# Shaping a helical minibinder against the Ephrin type-A receptor 8 fibronectin domain

An arginine stands out on one strand of this site, offering a partner a positive charge, a long flank to lie against and accessible backbone. Beside it runs a loop of valine and threonines, and another loop nearby carries adjacent isoleucines. The surface belongs to a fibronectin type-III domain of mouse Ephrin type-A receptor 8.

Target sequence: APSQVVVIRQERAGQTSVSLLWQEPEQPNGIILEYEIKYYEKDKEMQSYSTLKAVTTRATVSGLKPGTRYVFQVRARTSAGCGRFSQAMEVETGKP

The starting binder, 79 residues in three helices: HQQLEQEVEEEEEAKLNQILRQYPGADSPELRRRGRRFLRELIRRIYARQARGEPESEEDLRAYLEAVRAFEEEVRRHQ

Helix 1 of the binder reaches from target R58 to target I31 and I32. Helix 2 meets target T56 and R58, while helix 3 covers target V55. All structures here are computed, and the effects on binding, however reasonable they look, are predictions that have not been measured. Each design is compared with the parent sequence, meaning the best one found up to that point.

## 1. E to Q at position 56

Replacing E with Q at binder position 56 sharply decreases predicted affinity. E56 lies in the loop between helices 2 and 3 and only grazes target L52, A59 and T60. Glutamine removes the charge at almost the same size, yet the binder can no longer be placed reliably. Such faint contacts do not explain so large a loss. The parent sequence stands.

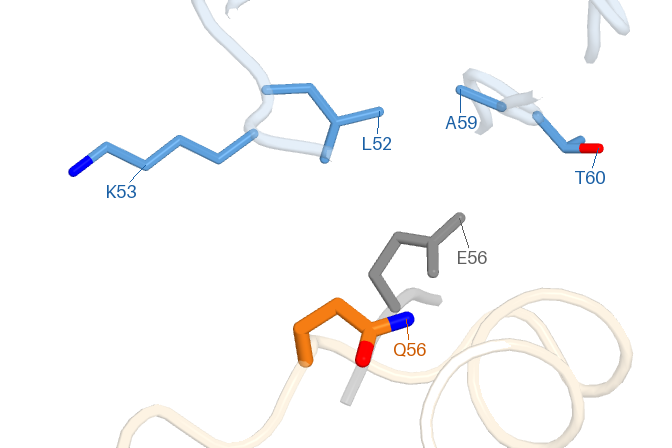
E to Q at position 56, with the old side chain in gray, the new one in orange, and target L52, K53, A59 and T60 in blue. Dashes in these pictures mark polar contacts in a single prediction; some don't hold up in repeat predictions, and the text doesn't count them.

## 2. K to M at position 15

With K to M at position 15, in helix 1, the design is predicted to bind far worse. The lysine donates a hydrogen bond to the backbone of target I32. Methionine has similar reach but no donor, which may be why no dependable model of the complex emerges. K15 stays.

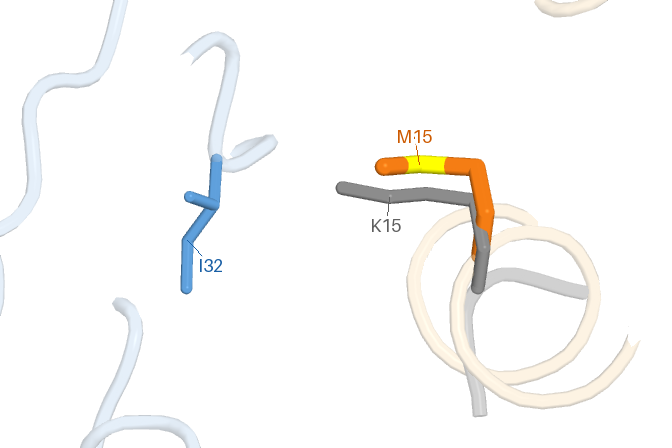
K to M at position 15, beside target I32.

## 3. E to Y at position 72

The replacement of E with Y at position 72, in helix 3, is predicted to be harmful. Both side chains rest against target I31, but helix 1 responds. Binder Q18 and I19 lose their packing with that isoleucine, and binder K15 trades its bond to the target I32 backbone for a salt bridge with target E24. The bulky ring may crowd an already occupied patch, and it is not kept.

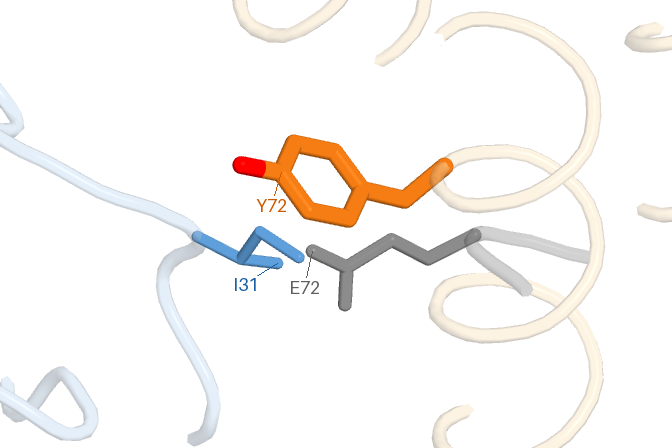
E to Y at position 72, beside target I31.

## 4. Y to F at position 47

Predicted affinity is essentially unchanged by Y to F at position 47, in helix 2. The ring still lies against target T56 and R58, although the hydrogen bond to T56 disappears with the hydroxyl. That bond therefore seems dispensable. With nothing gained, the parent sequence keeps tyrosine.

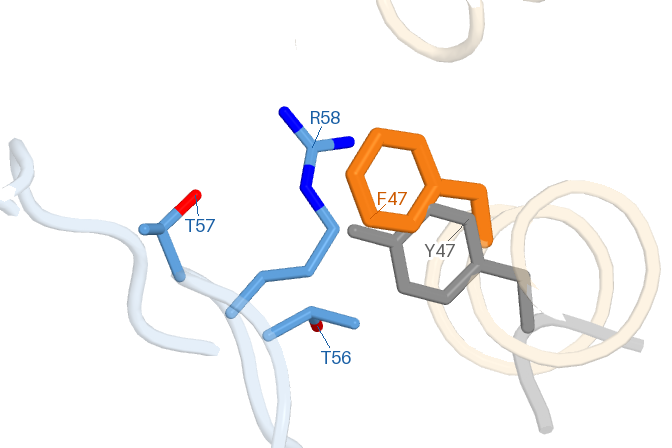
Y to F at position 47, with target T56, T57 and R58.

## 5. E to R at position 7

Changing E to R at position 7, in helix 1, decreases predicted affinity. The glutamate leans on target R58 and forms a salt bridge with it, while sitting near the like charge of target E11. Arginine could relieve that repulsion but would face another positive charge, and its binding arrangement is uncertain. The pairing with R58 appears to matter more, and E7 is retained.

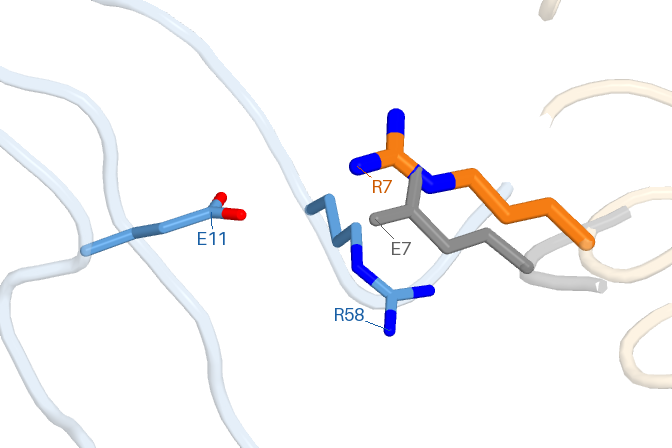
E to R at position 7, with target E11 and R58.

## 6. L to I at position 61

L to I at position 61, in helix 3, is predicted to be harmless but brings no advantage. Either isomer touches target V55. Elsewhere, binder Q50 gains a hydrogen bond to target R58 and binder Y47 loses its bond to target T56, among shifts that seem to cancel. Leucine remains.

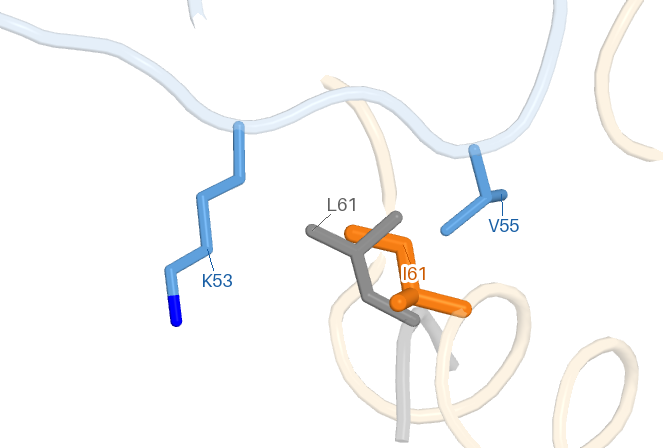
L to I at position 61, with target K53 and V55.

## 7. L to Q at position 61

With L to Q at position 61, the design is predicted to bind far better. Glutamine preserves the contact with target V55 and adds a hydrogen bond to the backbone of target K53, which neither leucine nor isoleucine can make with its side chain. The binder's loop also engages, with E56 settling against target A54 and bonding to the V55 backbone.

These gains apparently outweigh the loss of hydrogen bonds from binder Y47 to target T56 and from binder Q50 to the target R58 backbone. This design becomes the parent sequence.

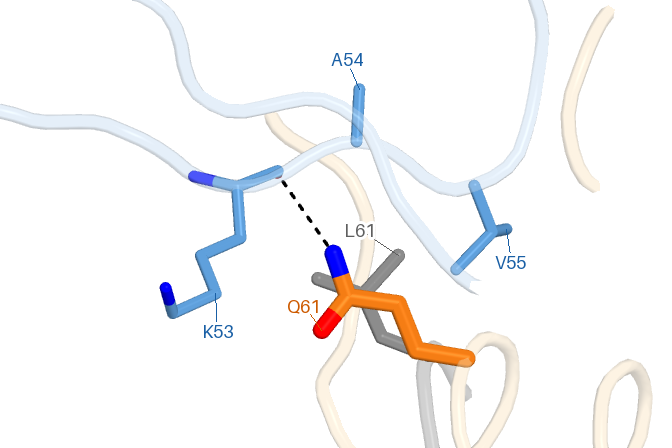
L to Q at position 61, with target K53, A54 and V55.

## 8. E to D at position 11

Predicted affinity decreases with E to D at binder position 11, in helix 1. Glutamate fits against target T56 and T57 and hydrogen bonds to both the side chain and backbone of T57. Aspartate has the same charge but is one methylene shorter and scarcely reaches either threonine, suggesting that length matters here. Binder E56 also lets go of target A54 and V55. Glutamate is kept.

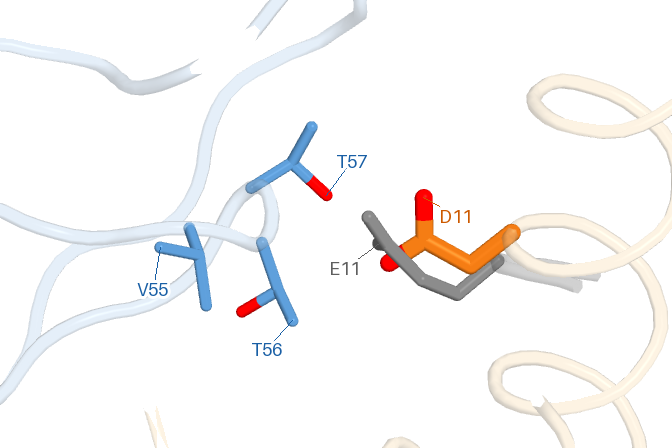
E to D at position 11, with target V55, T56 and T57.

## 9. Y to R at position 64

Replacing Y with R at position 64, in helix 3, is predicted to be very harmful. The tyrosine lies against target V55, and a flexible, charged arginine is probably a poor cover for that nonpolar side chain. The variant has no trustworthy placement, so its contacts cannot be read. Y64 stays.

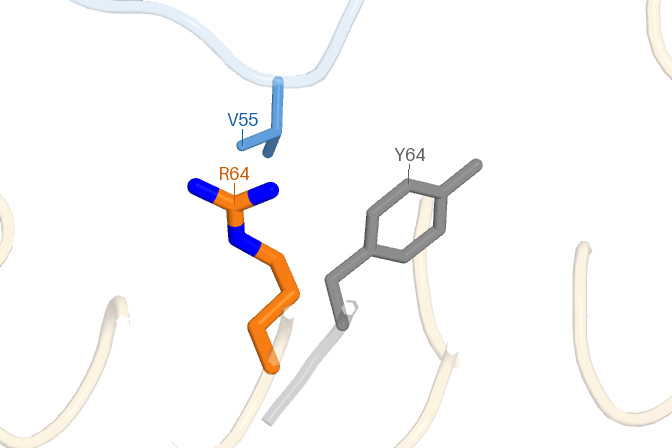
Y to R at position 64, with the variant superimposed on the earlier design's pose beside target V55.

## 10. Q to A at position 61

Q to A at position 61 brings a large decrease in predicted affinity. Alanine still touches target V55, but the bond to the target K53 backbone is gone, as are the contacts of binder E56 with target A54 and V55. Every residue tried here meets the valine, so glutamine's advantage probably comes from its amide. The parent sequence retains Q61.

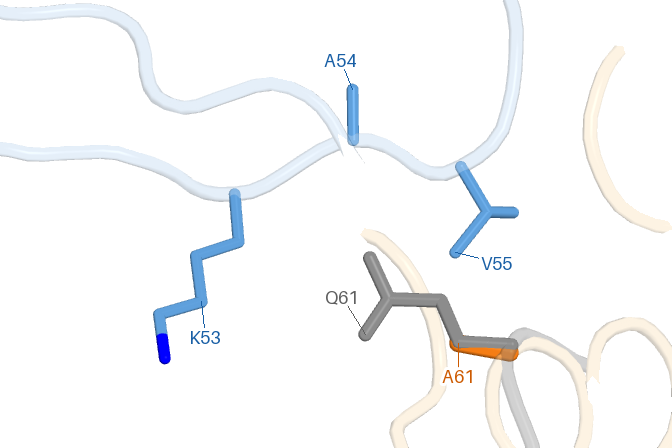
Q to A at position 61, with target K53, A54 and V55.

## 11. E to Q at position 56, alongside Q61

E to Q at position 56, now made in a binder carrying Q61, is predicted to be helpful. Glutamine keeps the contacts with target A54 and the V55 backbone, and adds hydrogen bonds to target T56 and the R58 backbone. An amide can donate as well as accept, which plausibly suits this stretch better than a carboxylate. Binder Y47 and Q50 also recover the bonds lost in design 7.

The same replacement is predicted to be very harmful in design 1, and the two backgrounds differ only at position 61. Q61 may hold the loop where a glutamine can find partners. The design with both glutamines becomes the parent sequence.

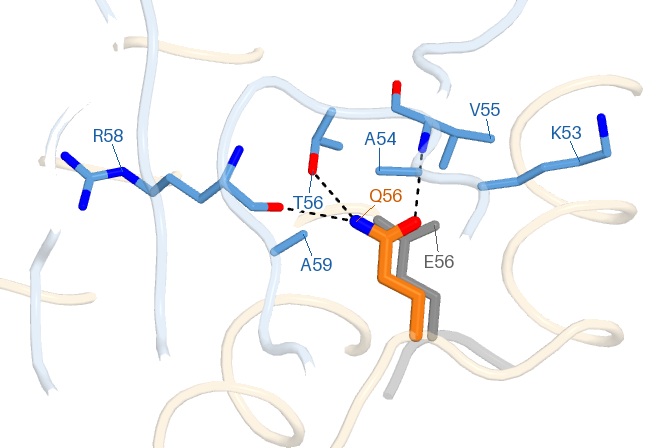
E to Q at position 56, with target K53, A54, V55, T56, R58 and A59.

## 12. E to D at position 11, alongside Q56 and Q61

In this background, E to D at binder position 11 gives a design predicted to bind far worse. Aspartate again loses the hydrogen bonds to target T57 and only brushes target T56, while binder Y47 loses its bond to T56. The added loop contacts evidently cannot compensate for the shorter side chain, and glutamate stays.

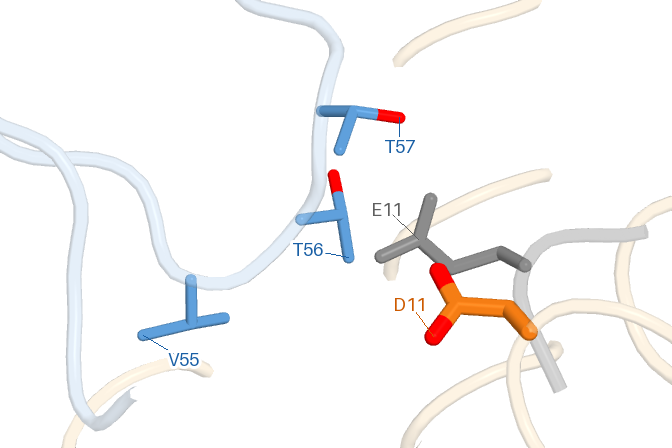
E to D at position 11, near target V55, T56 and T57.

## 13. A to E at position 70

A to E at position 70, in helix 3, leaves predicted affinity about where it was. Neither residue makes lasting contact with the target, which probably explains why the added charge is tolerated. The replacement is not carried forward.

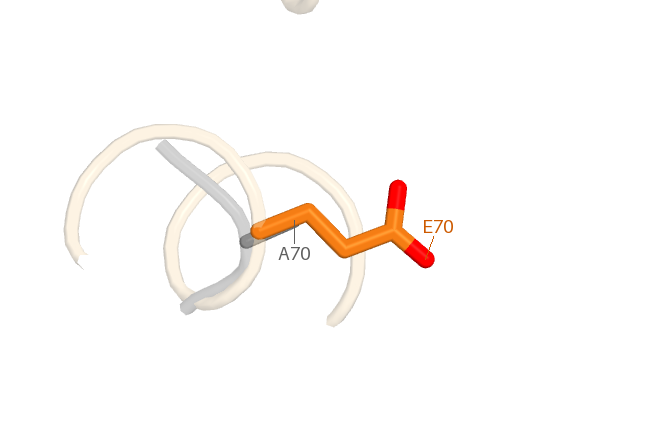
A to E at position 70, with no target residue near enough to show.

## 14. K to F at position 15

Predicted affinity decreases steeply with K to F at position 15. Phenylalanine cannot supply the lysine's hydrogen bond to the target I32 backbone, and the binder finds no well-defined position. Together with the methionine result, this suggests that nonpolar bulk is no substitute for the charged donor. Lysine is retained.

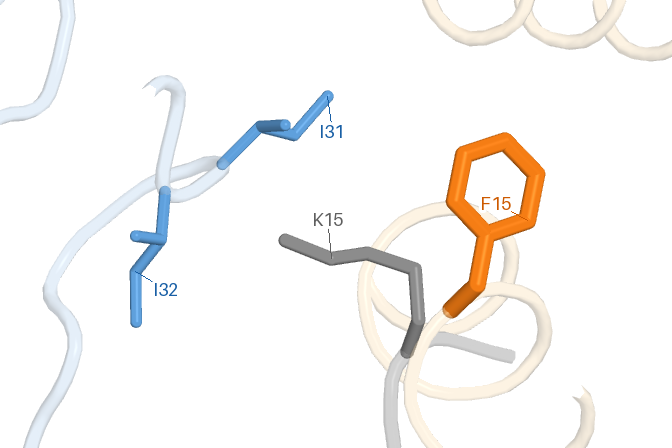
K to F at position 15, with target I31 and I32.

## 15. Q to A at position 61, alongside Q56

Q to A at position 61 is predicted to be very harmful in the presence of Q56 too. Contact with target V55 survives, but the bond to the target K53 backbone does not. Binder Q56 also loses its packing with target A54 and its bond to target T56, supporting the idea that Q61 helps seat the loop. The parent sequence is unchanged.

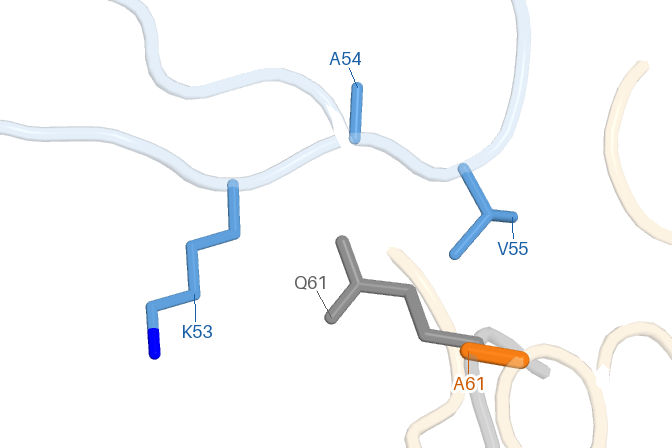
Q to A at position 61, near target K53, A54 and V55.

## 16. Q to A at position 50

With Q to A at position 50, in helix 2, the design is predicted to bind about equally well. Glutamine touches target A59, bonds to the target R58 backbone and uses its own backbone to bond to target R12. Alanine instead bonds through its backbone to target T60. Binder I46 gains contact with target T56 as binder Y47 loses its bond there. The new contacts may offset the losses, and Q50 stays.

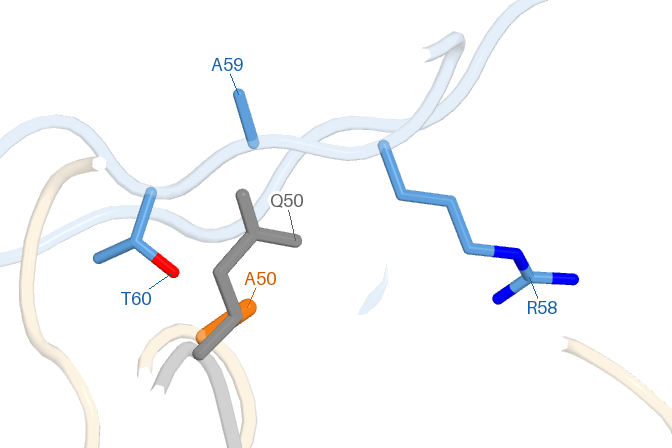
Q to A at position 50, with target R58, A59 and T60.

## What this target wants from a binder

The best binder overall is design 11, which carries L to Q at position 61 and E to Q at position 56. It is predicted to bind far better than the start, and its interface is modelled with confidence.

Final sequence: HQQLEQEVEEEEEAKLNQILRQYPGADSPELRRRGRRFLRELIRRIYARQARGEPQSEEDQRAYLEAVRAFEEEVRRHQ

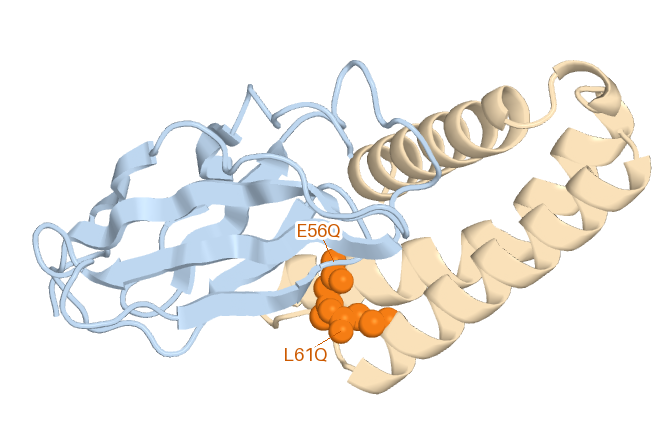
The whole final complex, with the target in pale blue, the binder in pale orange and the side chains changed from the start, Q56 and Q61, as orange spheres.

The predictions favor polar side chains long enough to reach the target's backbone. On the binder, that means glutamine at 61 for target K53, glutamate at 11 for target T57 and lysine at 15 for target I32. Glutamine at 56 extends this pattern to target V55 and R58, but is favored only once Q61 is present.

They also favor tyrosine at binder position 64 over target V55, and an acid at position 7 opposite target R58. Binder Q18, I19, Q22 and L65 line the target's stretch from G30 to L33, though their preferences are untested. Binder positions 47, 50 and 70 tolerate the replacements tried.

The changes to avoid, according to the predictions, are shortening binder residues 11 or 61, making 15 nonpolar, putting arginine at 7 or 64, and placing tyrosine at 72 beside target I31.